# Mutating a minibinder against Ectocarpus glycine cleavage system H protein

Target, the glycine cleavage system H protein of Ectocarpus (possibly one domain of it): MASVAVARFSGALRSGAAVRTMRAFTGPSPSLARTGWLAAGAGNKRCMSTVYAESHEYLTVEGDTAKVGITAFAAKALGDVVFVDLPEVGDELEAGDSFGSVESVKAASDVYSPASGEVLEVNEALTESPGILNEDPMGKGWFIKIKMTEPAPDTLMDPAAYETHCEDSA

Starting minibinder, 69 residues: QNLTDRMIDRMIEVIPRVIPRRMRRAAAAARAARQGKRKHPRKPFSMARLIRTILKIMENFYKILQRKL

A model of the two together, with the target as the first chain:
């Protein structure tokens, strides 16, 4: 059968191509695209996105949980970090609440939660070795993980807006 | 004032902030518990944890000073 001969065509692996062809149709897809959001988010990966607060905290959202920390820009501004004070598992946070603080050799800064949620995890490695924040703030230097109780505020910046924010602050 | 003196001065500024900050957090947790918002018991205050924290701060200052000398 001609359809079976398509095994070389590997139509199964090209199902994405058929979907792209359907996307060329202008039918009701627009409303599904609006609700389906972000083609990047609909994919075969967990939808992870990072948004930023003006005070230089980041929020990396995956499902209903999020990872919170400070950006490389903020860590560079602080210098060598000597102490990080973090909350406890089970603490409830509201967007904009201070949940902790960072002390460096030259400055002290409060850290504010970008979103509302319950603290699920605290990075104990960071409290044991605050220098991790200087080395890898966006990766190993995360502060807390929260279970979000509300969607992330609309006031948070995407990466491009945050980059502009840092340039304007310089 | 040399580097060592500046580091000691900074350490003297940092350490006394730990107690009030922890007390404020304990108060906030108690308020949340009264409102029914806290599911997990907060760890009780521990002098041993406080002392350990202070010693860690002192150690971190010492490590940074060593690197700069």

The site was an acidic stretch of strands and loops, where target residues D80, D85, E88, D91, E103 and E128 lay around the hydrophobic V82, F83 and V105. The binder met it with two helices and their connecting loop. Below, every residue numbered 80 or above belongs to the target, and all lower numbers belong to the binder.

All structures and binding changes came from a computer model's assessment of predicted interfaces, not from measurement. Each mutant was compared with the parent sequence, the best design up to that point.

## Mutant 1

R42P left predicted affinity about the same. In the binder's loop, R42 had packed against target E88 and formed a salt bridge with D91. Proline kept neither contact, while R22 gained a bridge to D85, which may have compensated. The mutation was not kept.

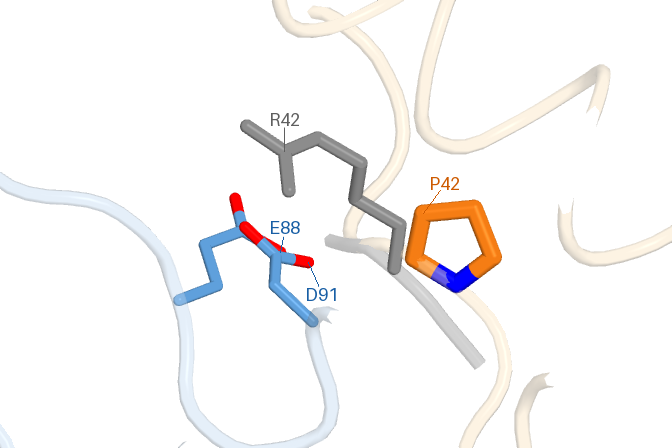
R42P near target E88 and D91, with the old side chain gray, the new one orange and target residues blue. These views use one predicted model apiece and draw its polar contacts as dashes; the description keeps to bonds found in a majority of the models.

## Mutant 2

I64V, in helix 2, was expected to have little effect on affinity. Valine touched target D80 and V105 as isoleucine had, suggesting that the extra carbon was dispensable. R25 also gained a hydrogen bond to the L86 backbone. The parent sequence stayed.

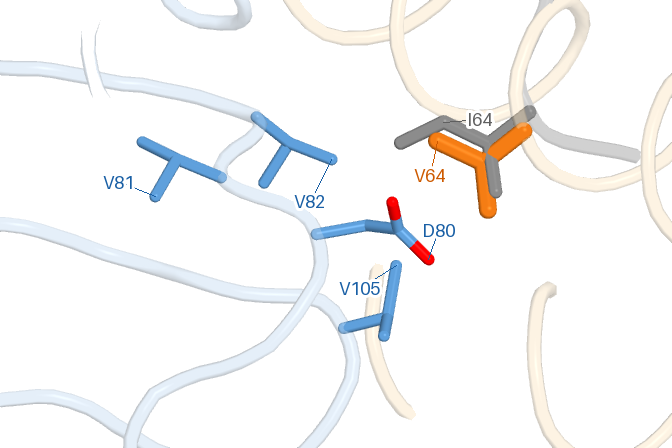
I64V with target D80, V81, V82 and V105.

## Mutant 3

With R17Q and K37N, predicted affinity fell. R17 in helix 1 had formed a salt bridge with target E103, whereas K37 in the loop only grazed E92. The mutant could not be placed reliably on the target and was dropped. Losing the bridge seemed the likelier cause, though neither mutation was tested alone.

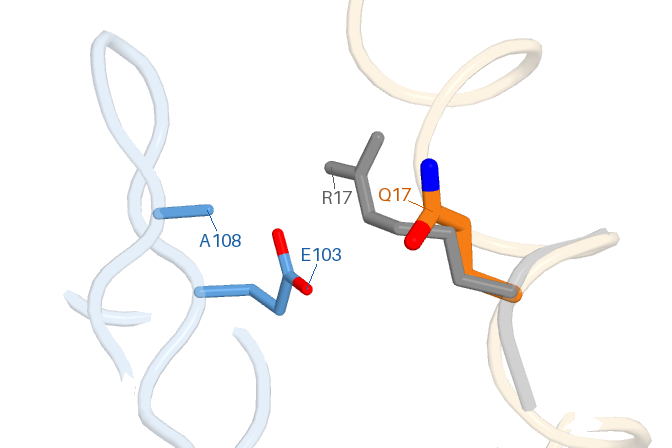
R17Q with target E103 and A108.

## Mutant 4

R25E, K43D and K56A were expected to reduce affinity sharply. R25 had paired with target D85 and bonded to the F99 backbone, K43 had held E88, and K56 had paired with E128. No trustworthy binding geometry emerged, plausibly because carboxylates now faced an acidic surface. None was retained.

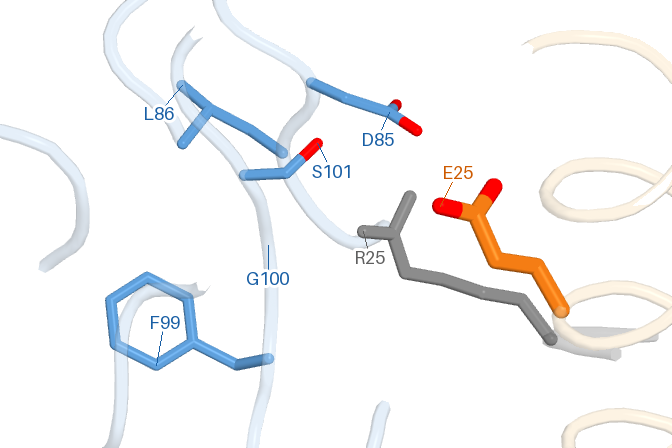
R25E, laid onto the earlier design's pose, with target D85, L86, F99, G100 and S101.

## Mutant 5

Predicted affinity fell with V18M, in helix 1. Methionine still packed against target F83, and R22 gained a bridge to D85, so the contacts did not explain the decline. Compact valine may simply have fitted the ring better, and it was kept.

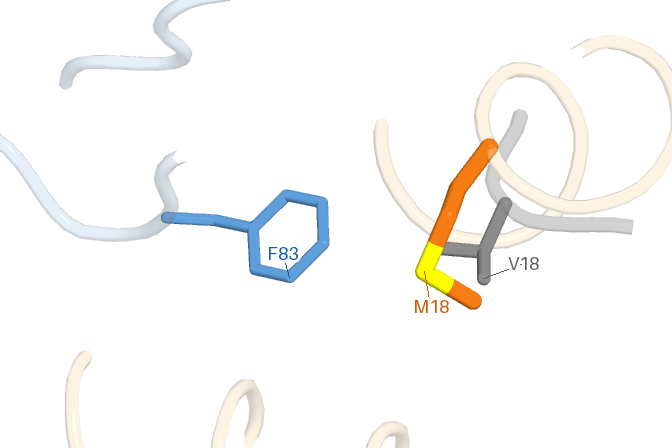
V18M beside target F83.

## Mutant 6

R17M, R21Q and R25Y brought a large fall in predicted affinity. These helix 1 arginines had bridged to target E103 (R17 and R21) and D85 (R25). Their neutral replacements could not form such pairs, which may explain why the mutant's placement was uncertain. It was discarded.

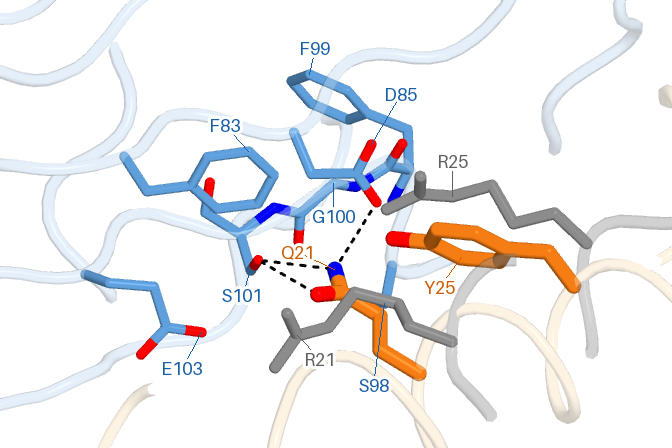
R25Y and R21Q near target F83, D85, S101 and E103.

## Mutant 7

R25K was expected to enhance affinity. Lysine preserved the salt bridge to target D85 and hydrogen-bonded to the backbone of L86 instead of F99. Its smaller charged tip perhaps suited this spot better. This became the parent sequence.

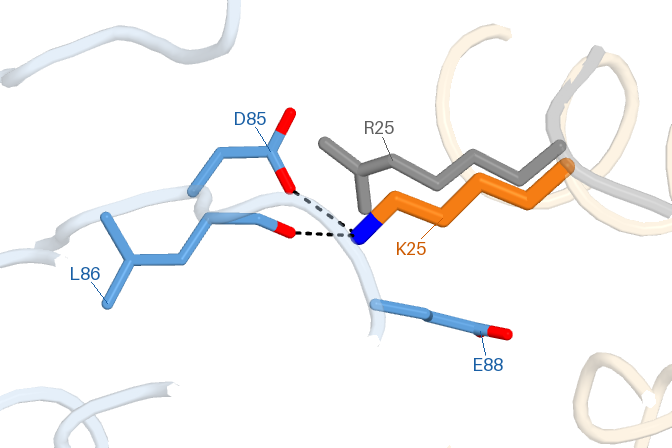
R25K, with the old binder laid onto the new pose, near target D85, L86 and E88.

## Mutant 8

R24A lowered predicted affinity. Neither residue at this helix 1 position touched the target consistently, although H40 lost its packing against V89. Any effect was presumably indirect, and the mutation was set aside.

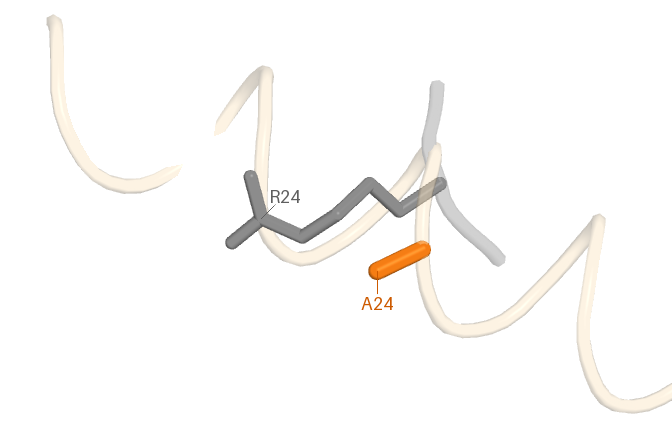
R24A, with no target residue close enough to draw.

## Mutant 9

For R17N, K25S and F61V, predicted affinity fell steeply. R17 and K25 had paired with target E103 and D85, and F61 in helix 2 had covered V82 and V105. The mutant had no dependable docked position, consistent with losing charge and hydrophobic bulk together. The parent sequence stood.

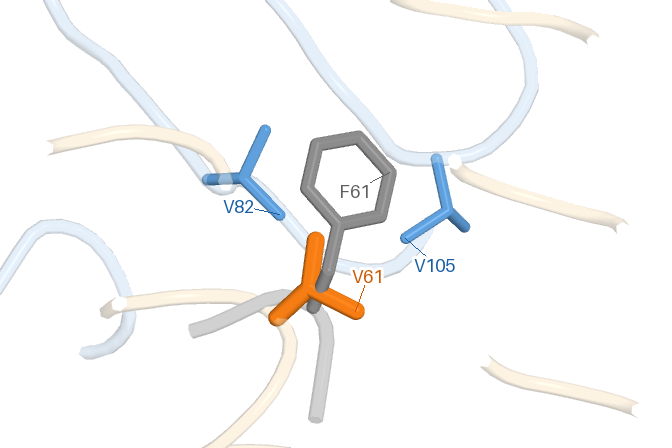
F61V with target V82 and V105.

## Mutant 10

Predicted affinity rose greatly with P20R and K63N. Neither position made lasting target contact before or after, but R21 switched its salt bridge from E103 to D110, and H40 left V89. Removing a proline may have regularized helix 1, though the pair was never separated. Both entered the parent sequence.

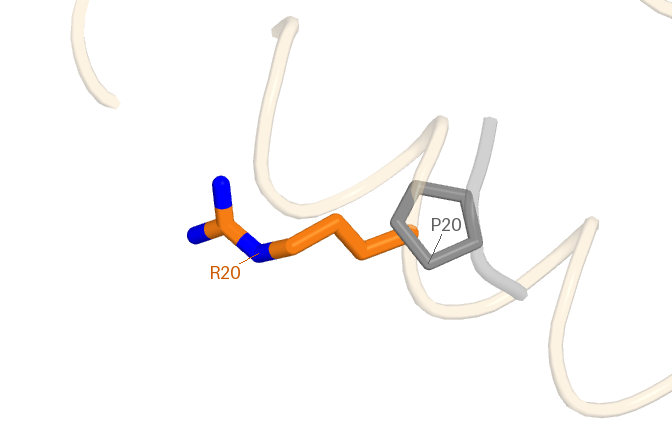
P20R, with no target residue close enough to draw.

## Mutant 11

R24A, now on the new parent sequence, left predicted affinity essentially unchanged. Again neither side chain engaged the target, so the earlier penalty seemed to depend on the surrounding sequence. It was not adopted.

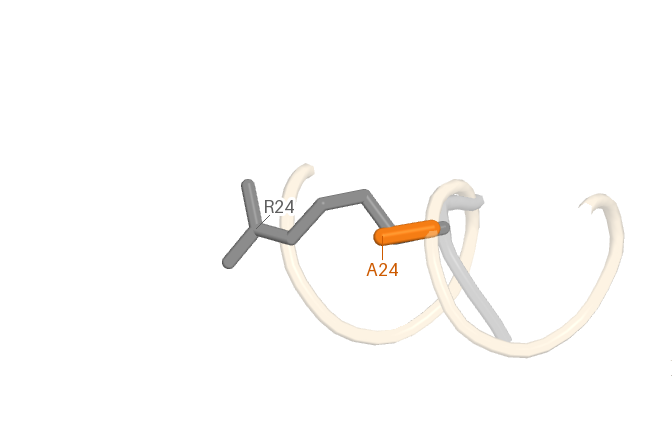
R24A, shown without any nearby target residue.

## Mutant 12

R10N with K56N was expected to reduce affinity substantially. R10 in helix 1 had bridged to target E103, bonded to the S104 and A107 backbones, and packed against V105 and A107. Asparagine reached only V105, and N56 lost lysine's light touch on E128. R17 and R21 gained contacts with E103, but the mutant was rejected, with neither mutation's share established.

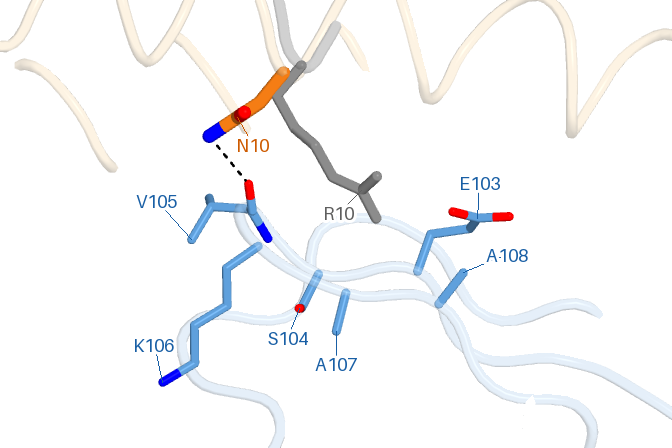
R10N beside target residues E103 through A108.

## Mutant 13

Under R42M and K43F, predicted affinity fell. M42 gave up target E88 and D91, F43 lost the backbone hydrogen bond to E88, and R21 lost its D110 bridge. Since R42P had been tolerated earlier, suspicion leaned toward the phenylalanine beside acidic E88. Neither was carried forward.

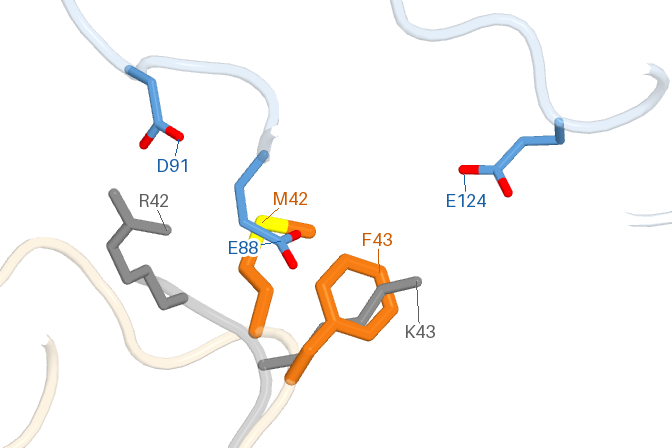
R42M and K43F with target E88, D91 and E124.

## Mutant 14

Together, R22T, A29N and R38L raised predicted affinity. R22 had brushed target F83 and D85, and R38 had engaged D91 and the V89 backbone. None of the new side chains held a steady contact, but K39 gained a salt bridge to E92. The loop may have settled more favorably, though no single mutation could be credited. This became the parent sequence.

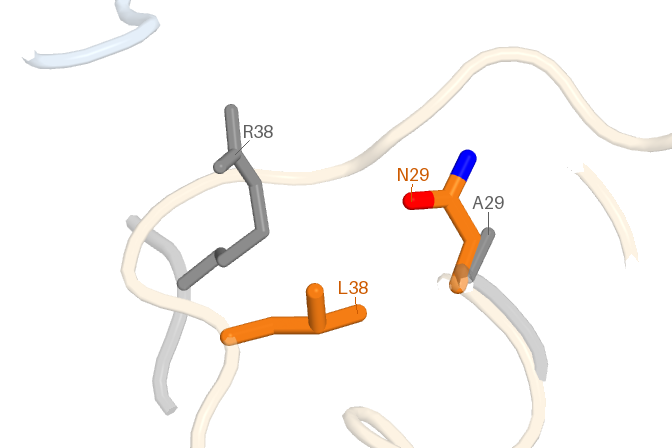
R38L and A29N, with the old binder laid onto the new pose and no target residue close enough to draw.

## Mutant 15

R10A made no appreciable difference to predicted affinity. Alanine kept only the packing against target V105, while R17 added packing against E103. The extensive polar contacts of R10 thus appeared dispensable here, so their loss alone was a doubtful explanation for mutant 12. The parent sequence kept R10.

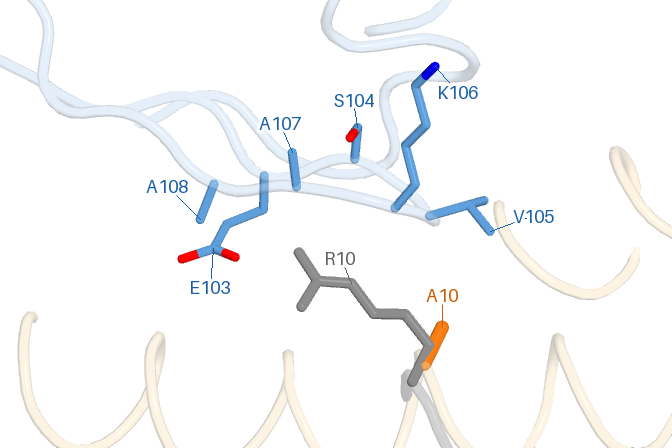
R10A beside target residues E103 through A108.

## Mutant 16

H40V, P41H and F61Y were expected to reduce affinity markedly. Position 40 loosened against target G90, position 41 lost its faint contact with E88, and K43 let go of E88. Y61 still covered V82 and V105, but M7 left V105. A reshaped loop or a hydroxyl on the hydrophobic patch could have been responsible. The set was dropped.

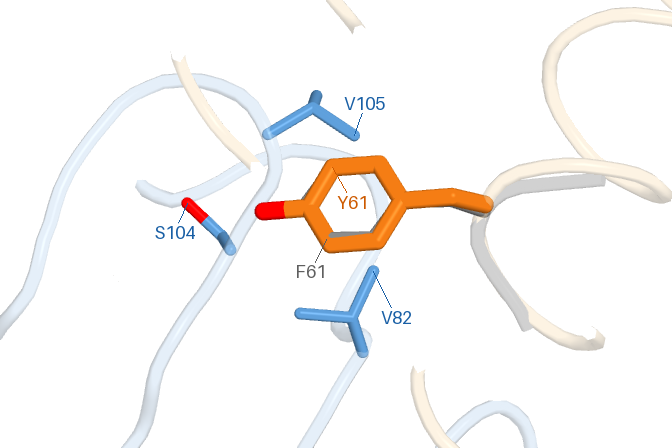
F61Y with target V82, S104 and V105.

## Mutant 17

Predicted affinity fell heavily with R10M, K39H and N60Q. M10 touched only target V105, H39 lost the E92 bridge, and the longer Q60 moved its hydrogen bond from the V82 backbone to that of V81. M7 lost V105, and K43 its bond to E88. Given the tolerance of R10A, the other mutations were plausible causes, though methionine's bulk was not ruled out. None was kept.

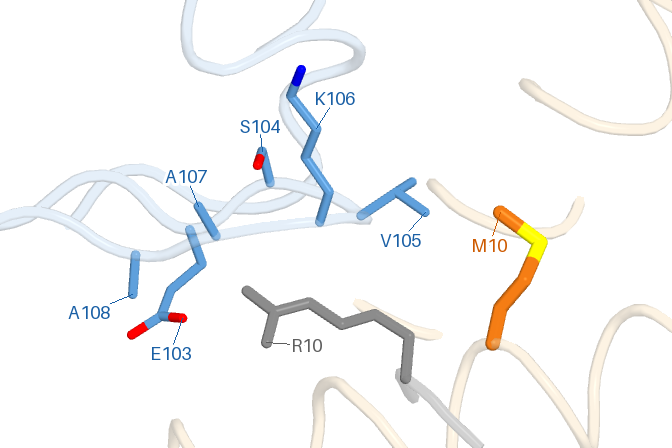
R10M beside target residues E103 through A108.

## Mutant 18

K56Y and I57M, both in helix 2, produced a large drop in predicted affinity. Tyrosine only skimmed target E128, where lysine had formed a salt bridge, and methionine spread from F83 onto V82. K43 lost its packing against E88 and gained a bridge to E124. Lost charge or crowding around F83 may have been the cause. The parent sequence stayed.

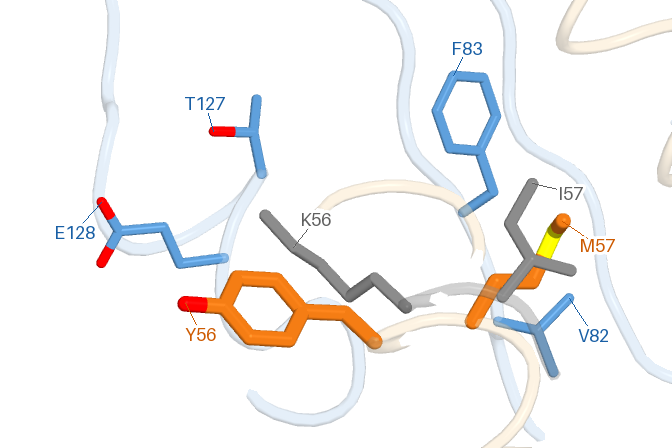
I57M and K56Y with target V82, F83, T127 and E128.

## What the predictions favored

Mutant 14 was the best design, carrying P20R, R22T, R25K, A29N, R38L and K63N. Its interface was modelled with confidence, and its predicted affinity was far above that of the start.

Final sequence: QNLTDRMIDRMIEVIPRVIRRTMRKAAANARAARQGKLKHPRKPFSMARLIRTILKIMENFYNILQRKL

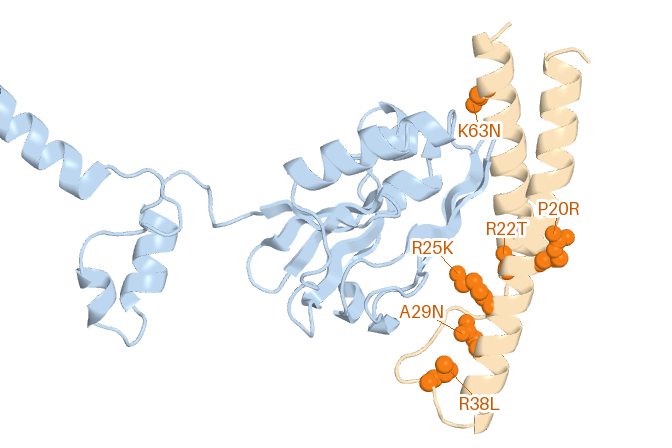
The final complex, with the target pale blue, the binder pale orange and side chains that differ from the start as orange spheres.

The predictions favored a hydrophobic center ringed by positive charge. Binder V18, T53 and I57 met target F83, while F61 covered V82 and V105, assisted at V105 by M7 and I64. N60 bonded to the V82 backbone. Valine was tolerated at position 64, but methionine near F83 fared poorly, alone at 18 and in combination at 57.

Around this center, R17 paired with target E103, R21 with D110, K25 with D85, K39 with E92, K56 with E128, and the untested R67 and K68 with D80. K43 held E88. Lysine was preferred to arginine at position 25. Every mutant that removed the positive charge at 17, 21, 25, 39, 43 or 56 lost predicted affinity, though always alongside other mutations.

Not every salt bridge mattered, since R10 and R42 could each be replaced with little predicted cost, and the largest gain came from positions outside the interface, including a helix proline. Overall, the predictions argued against adding acidic residues opposite this surface, stripping several basic residues at once, or putting longer side chains against F83.